# Antibody changes at the surface of a MarR family regulator

The target, a MarR family transcriptional regulator from Alphaproteobacteria, poses a problem of mixed chemistry. Leucines and a valine lie among charged side chains on its helices and loops, so a binder must cover nonpolar surface while compensating polar groups for the water they lose. The binder here is an antibody Fv. All structures and binding outcomes below are computed predictions, with nothing measured experimentally.

Target sequence: MVEDVVRSLGYATLGSRLKRIGEKLQAQTQELTEVLAGTDLPTPHNPVLAALDLHGPLSIGDLTRALGQSQPGVTRMVNRMKSDGLVEARPDEKDGRVSRISLTDAGTRLVAHLQSTLWPAAFIAVQDACAALEGPLLDQLAQLEDALADKPLSRRKPDEPLPPWNTLSRAPEKER

Starting design: VH: EVQLVESGGGLVQPGGSLRLSCAASEFTVSKYIMSWVRQAPGKGLEWVSVIFVLGITNYADSVKGRFTISRDSSKNTLYLQMNSLRAEDTAVYYCARIKTPKRREYWGQGTLVTVSS VL: DIQMTQPPSPLFASVGDRVTITCRASQSISKYLAWYQQKPGKAPKLLIYKASTLESGVPSRFSGSGSETEFTLTISSLQPDDFATYYCQQNSYGTYTFGQGTKVEIK

Predicted starting complex, target first:
Amino acid sequence: MVEDVVRSLGYATLGSRLKRIGEKLQAQTQELTEVLAGTDLPTPHNPVLAALDLHGPLSIGDLTRALGQSQPGVTRMVNRMKSDGLVEARPDEKDGRVSRISLTDAGTRLVAHLQSTLWPAAFIAVQDACAALEGPLLDQLAQLEDALADKPLSRRKPDEPLPPWNTLSRAPEKER
Amino acid sequence: EVQLVESGGGLVQPGGSLRLSCAASEFTVSKYIMSWVRQAPGKGLEWVSVIFVLGITNYADSVKGRFTISRDSSKNTLYLQMNSLRAEDTAVYYCARIKTPKRREYWGQGTLVTVSS
Amino acid sequence: DIQMTQPPSPLFASVGDRVTITCRASQSISKYLAWYQQKPGKAPKLLIYKASTLESGVPSRFSGSGSETEFTLTISSLQPDDFATYYCQQNSYGTYTFGQGTKVEIK
């Protein structure tokens, strides 16, 4: 039996651990989308729809900031949603080189449907999955995001000689 | 075999009420998106109503305010309560389990509702 | 509600013909359109969903195309079993609206 090293290596694999948790949440939300809303909208497109519903028309730059994602990734999602007839692009009134992305009538109807079927259910389901976690998870995630933005890992060097890897990698999972 | 069996159709006068039932076998009604569709004699299909897994409902404009879709998990049965019936409500009424990306669609055989003086 | 429009019935065709049936939506429905076949005395049968995806067990002579507001069902070589009425249905966004139907009749 092979040990789960993503769990057992502690902070060394935290990035991999968070990534797989995120992938699992996305996959399970995709199942909810199909079962509850009766559609196959890709899970990553939900935040784009939510941002456009909340803020009205946004540029690609605005969307990258609102989603915390790369511009090529956001552009790819927006282009897919344009081809599906959910969003449209218009030149910005003040700077014609900037496109503003907005919901079409079809996109607006989809958002209303998702707000009545999927989004509240997904919120409650994820909240329930987190129920055994004591403490302010969402605040702690925000603090980690801020910490990484403020001081990248490359600037978090230890002041002392490095401890041996086998002392770090054997740390009990239960230690806080 | 998945089966859907409608019942409760019959003759009713305008202004009257009727409740249709759809008994399901081989799956749990409350875990699927369920719908009613009707077809007037010699006419096309007309969607009537849908109920989603968590109980959200939608209705065609022609029946909104008069018809109510519901279900009873203990009896594994879908219902359509039809009030203030009109001649144009005369149709065969089908229940259906709606297609989703990983689930097939199934239809019942239909039950006839006749609204006539 | 979104209106779905099909050509008037009947559409006359012979075995072996290529048959096309059109459907127009009053508003954009993206790709969320289904095609159904119905024979007299029977419940409808789903042929195509998401405009172009064949349901399992449906013969490959059936195909669908289109997006937004204009959609087409094509039967590449009509078979005797294909004489029936065909309905388009928008099935997006929590409502499900059918077209009037197009009956395909012999000759």

Binder residues carry HC or LC for the heavy or light chain, and unprefixed residues are the target's. Numbering is sequential along each chain. The parent is the best design so far.

1. What does HC P101K + LC S28Y do to the binder's affinity for the target? It is predicted to lower it sharply. In the parent, HC P101 in CDR-H3 rests against E34 and D40, while the backbone of LC S28 in CDR-L1 hydrogen-bonds to R109. The variant cannot be placed reliably on the target. Losing proline's rigidity or adding a bulky ring could be responsible, and neither change is kept.

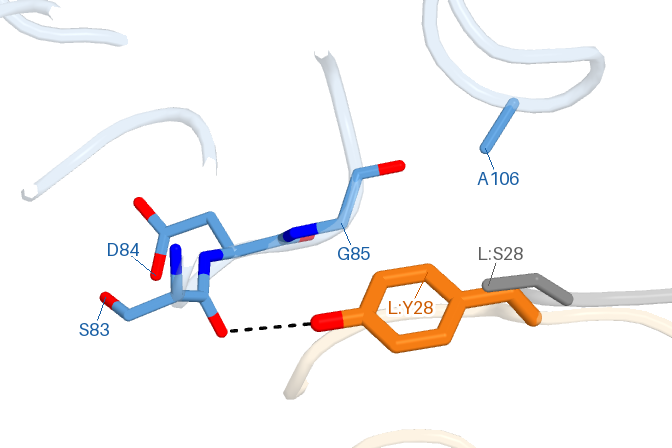
LC S28Y is shown near S83, D84, G85 and A106, with the old side chain gray, the new one orange and target residues blue. These views use one predicted model apiece and draw its polar contacts as dashes; the discussion ignores those that don't recur across predictions.

2. What's the likely effect of HC I33L + HC F52Y? Likely a large loss in predicted binding, so the parent stays. HC I33 in CDR-H1 grazes V35 through G38, and HC F52 in CDR-H2 lies against H113 and T117. No dependable complex emerges for the variant. The added hydroxyl may be costly to bury, but its effect cannot be separated from leucine's different branching.

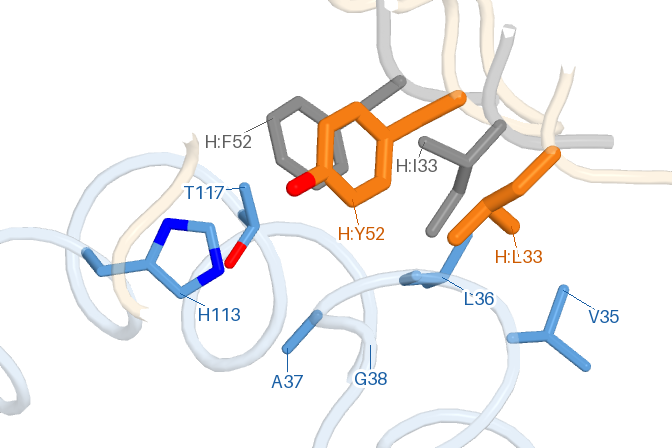
HC I33L + HC F52Y is shown with V35 through G38, H113 and T117.

3. What happens to affinity when HC I33L + HC I56D + HC I98L + LC K31R is introduced? Predicted affinity falls steeply, and the set is dropped. Beforehand, HC I56 in CDR-H2 leans on S116, HC I33 and LC K31 make glancing contacts, and HC I98 has no consistent partner. Putting a charge beside S116 is the most drastic step chemically, but without a trustworthy bound structure the cause remains open.

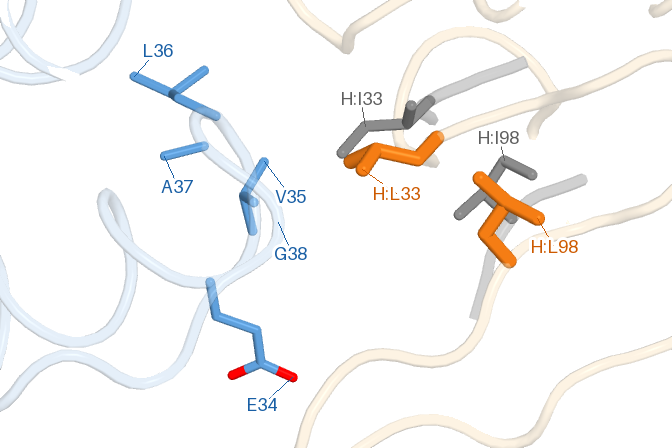
HC I33L + HC I98L is shown beside E34 through G38.

4. Should HC V53R be considered a gain-of-binding variant? No, it is expected to lose heavily, and valine stays. HC V53 in CDR-H2 nestles against V35 and L36, whereas the arginine variant finds no convincing placement. A long, charged side chain probably suits this nonpolar patch poorly.

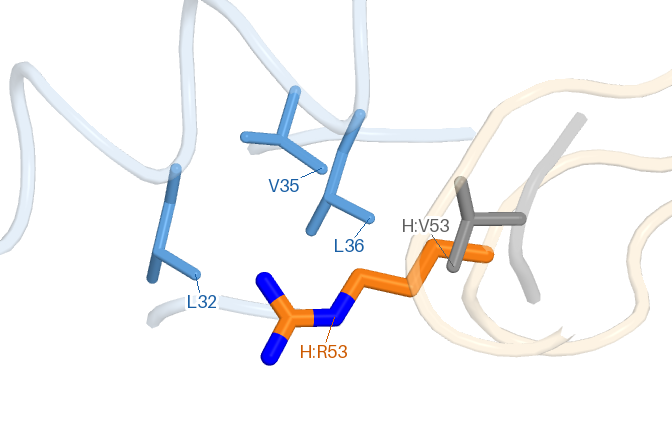
HC V53R is shown with L32, V35 and L36.

5. If the parent acquires HC T100N, which way would binding move? Far downward, by prediction, so threonine remains. HC T100 in CDR-H3 only brushes E34 and G38, and the variant's binding geometry is unresolved. Such light contacts do not explain so large a loss, though threonine's branching may help shape the loop.

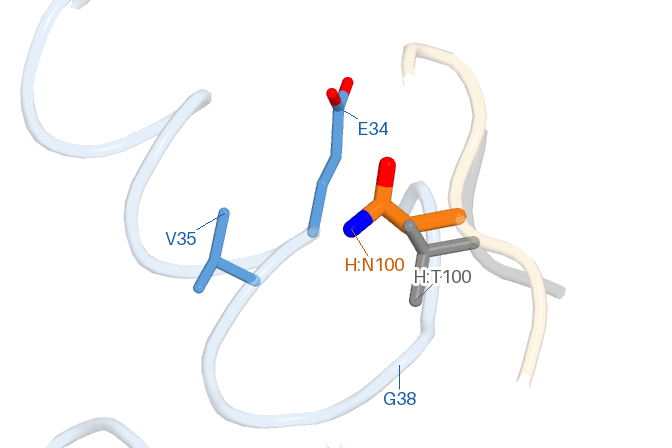
HC T100N is shown with E34, V35 and G38.

6. What does LC I29V + LC Y93F do to affinity? It raises predicted affinity greatly, and both changes enter the parent. LC Y93 in CDR-L3 contacts A106, R109 and L110. Without the hydroxyl, the ring also reaches L86 and H113, suggesting a better fit among the leucines. LC V29 skims R109, where isoleucine had no steady contact. Elsewhere, HC T100 and the backbone of HC K102 gain hydrogen bonds to E34. This trial alone cannot divide the credit.

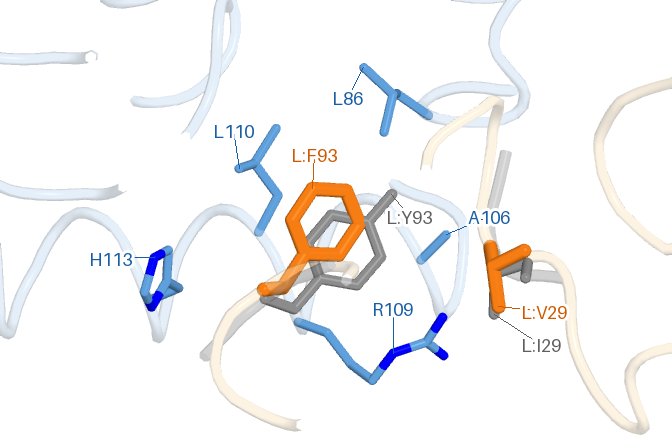
LC I29V + LC Y93F is shown with L86, A106, R109, L110 and H113.

7. What's the likely effect of LC Y32K? A large loss in modelled binding, leaving the parent unchanged. LC Y32 in CDR-L1 hydrogen-bonds to T39 and D40, while the lysine variant has no reliable bound arrangement. Lysine could in principle pair with D40, but apparently cannot replace the ring's shape and bonding geometry.

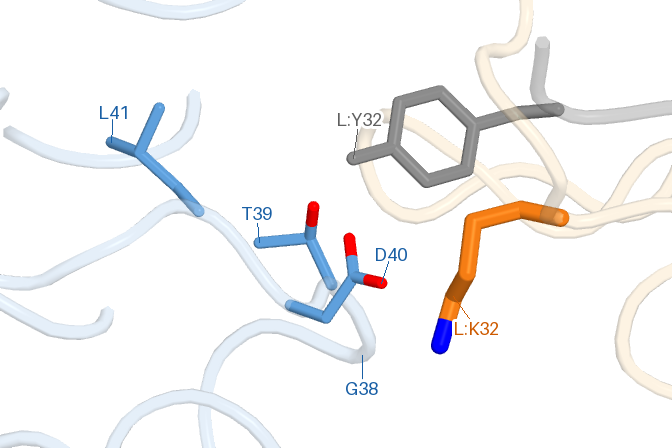
LC Y32K is shown with G38, T39, D40 and L41.

8. What happens to affinity when HC I56T is introduced? Computed affinity rises, and the change carries forward. In this parent, isoleucine only grazes S116. Threonine keeps the branched shape in a smaller side chain and hydrogen-bonds to the S116 backbone. Either feature may explain the gain, which comes despite HC T100 losing its packing against E34.

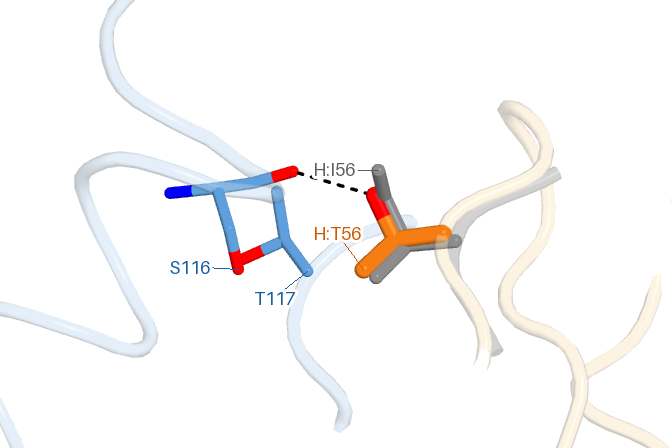
HC I56T is shown with S116 and T117.

9. Should HC L54V + HC T56V + LC S28G + LC S30G count as a gain-of-binding variant? Yes, it is predicted to gain binding and becomes the parent. HC V54 in CDR-H2 keeps leucine's contact with L36 and adds T117, while HC V56 trades the S116 hydrogen bond for packing. LC G28 retains the bond to R109, which needs only its backbone. LC G30 gives up serine's bond to the D84 backbone, but LC K31 now bonds there, main chain to main chain, perhaps because glycines let the loop adjust. E34 regains packing from HC T100 and gains a bond from the HC R103 backbone, while LC Y32 loses its bond to D40. No single change can claim the improvement.

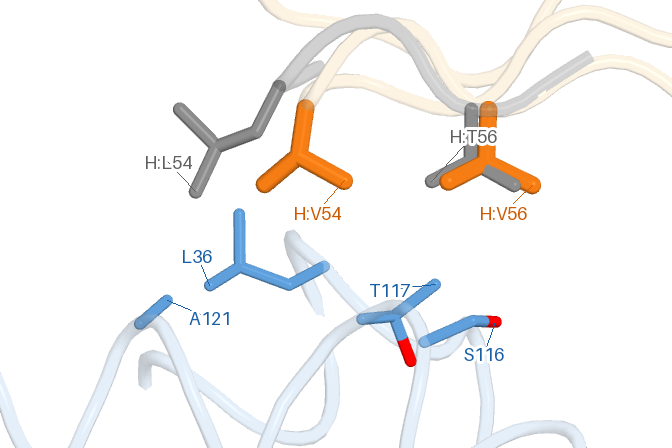
HC L54V + HC T56V is shown with L36, S116, T117 and A121.

10. If the parent acquires HC I33L + HC F52V + HC V56N + HC R103P, where would binding go? Steeply downward in the prediction, so the set is discarded. HC L33 remains a marginal contact, HC V52 loses the ring's packing against H113, and HC N56 forms hydrogen bonds to S116. Proline has no backbone NH to donate, and the bond from HC R103 to E34 disappears, along with those from HC T100 and HC K102. These losses plausibly outweigh the new bonds, though no change is tested alone.

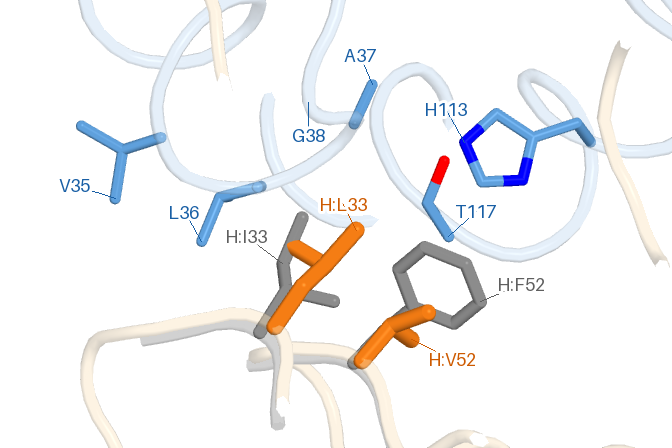
HC I33L + HC F52V is shown near V35 through G38, H113 and T117.

11. What does LC Y32F + LC F93L do to affinity? It is expected to lower it, and the parent stands. At LC position 32, the ring shifts from D84 and L86 to L86 and L110. LC L93 holds only L110, giving up L86, R109 and H113. The salt bridge from LC K50 to D84 and the backbone bond from LC S92 to R109 also go. Leucine may be too small here, although the missing hydroxyl could contribute.

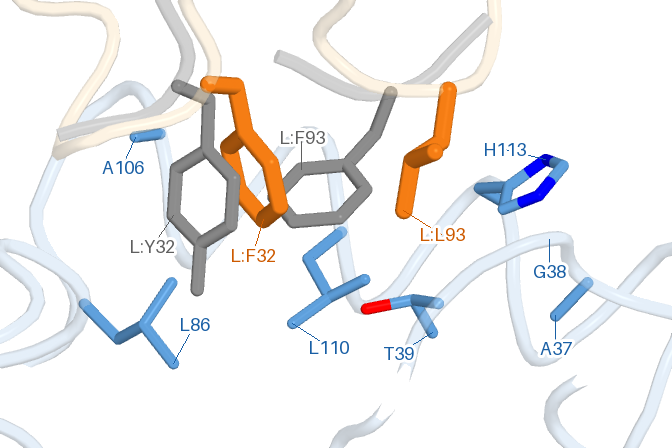
LC Y32F + LC F93L is shown with target residues including T39, L86, L110 and H113.

12. What's the likely effect of HC V56N + HC K102Y + LC G28E + LC S92Q? A severe loss in computed binding, so none is kept. In the parent, HC V56 touches S116, HC K102 holds E34, and LC G28 and LC S92 hydrogen-bond to R109. The variant yields no credible complex. Larger side chains might crowd these polar contacts, but the culprit is unknown.

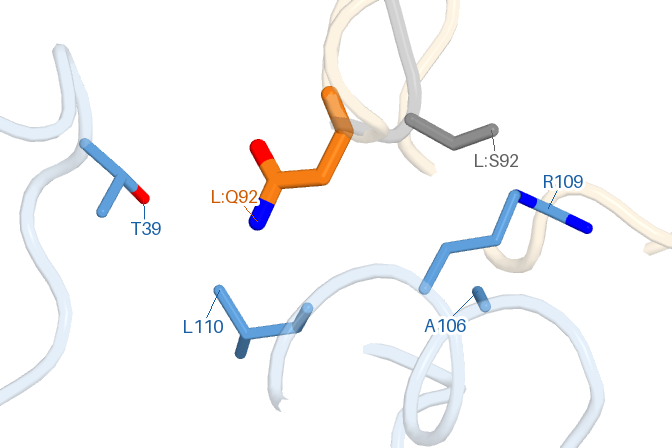
LC S92Q is shown with the variant overlaid on the parent's pose, near T39, A106, R109 and L110.

13. What happens to affinity when HC T100K is introduced? Modelled affinity falls sharply, and threonine is retained. HC T100 now hydrogen-bonds to E34 and fits against E34 and G38. Lysine merely brushes this stretch, and the backbones of HC K102 and HC R103 release E34. Since asparagine also fares badly, the position seems to need threonine's compact shape and hydroxyl more than polarity alone or a complementary charge.

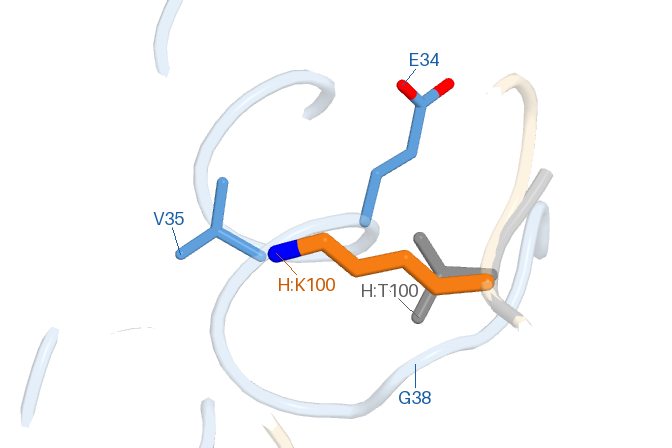
HC T100K is shown with E34, V35 and G38.

14. Should LC F93Y be considered a gain-of-binding variant? No, a large loss is predicted, and phenylalanine stays. Tyrosine keeps L110 and H113 but exchanges L86 and R109 for T39. The backbone bonds from HC R103 to E34 and LC K31 to D84 vanish too. This reversal isolates the hydroxyl, which probably displaces the ring from a largely nonpolar seat, and suggests that LC Y93F matters to the gain in trial 6.

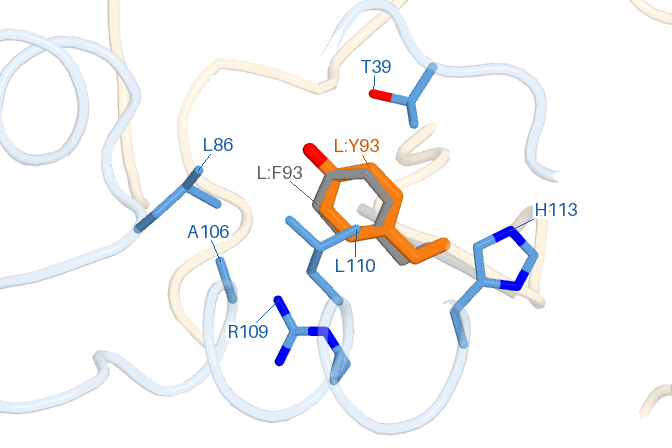
LC F93Y is shown with T39, L86, A106, R109, L110 and H113.

The best design overall comes from trial 9. It differs from the start by HC L54V + HC I56V + LC S28G + LC I29V + LC S30G + LC Y93F and is predicted to bind far better, with a confidently modelled interface.

Final design: VH: EVQLVESGGGLVQPGGSLRLSCAASEFTVSKYIMSWVRQAPGKGLEWVSVIFVVGVTNYADSVKGRFTISRDSSKNTLYLQMNSLRAEDTAVYYCARIKTPKRREYWGQGTLVTVSS VL: DIQMTQPPSPLFASVGDRVTITCRASQGVGKYLAWYQQKPGKAPKLLIYKASTLESGVPSRFSGSGSETEFTLTISSLQPDDFATYYCQQNSFGTYTFGQGTKVEIK

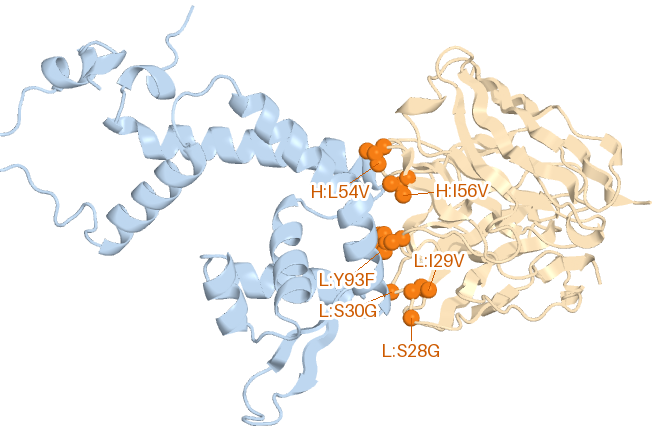
The whole final complex is shown with the target pale blue, the binder pale orange and side chains that differ from the start as orange spheres.

For this target, the predictions favor phenylalanine at LC position 93 against L86, R109, L110 and H113, and threonine at HC position 100, holding E34 together with the backbones of HC K102 and HC R103. They also favor a compact nonpolar side chain at HC position 53 beside V35 and L36, and tyrosine over lysine at LC position 32. HC F52 against H113, valines at HC positions 54 and 56, and the CDR-L1 glycines have support only from combined changes. Around these, LC Q27, LC G28 and LC S92 hydrogen-bond to R109, and LC K50 pairs with D40 and D84.

The predictions argue against a hydroxyl on LC F93, asparagine in place of HC T100, and long, positively charged replacements for HC V53, HC T100 or LC Y32, even where an acidic target residue lies close by.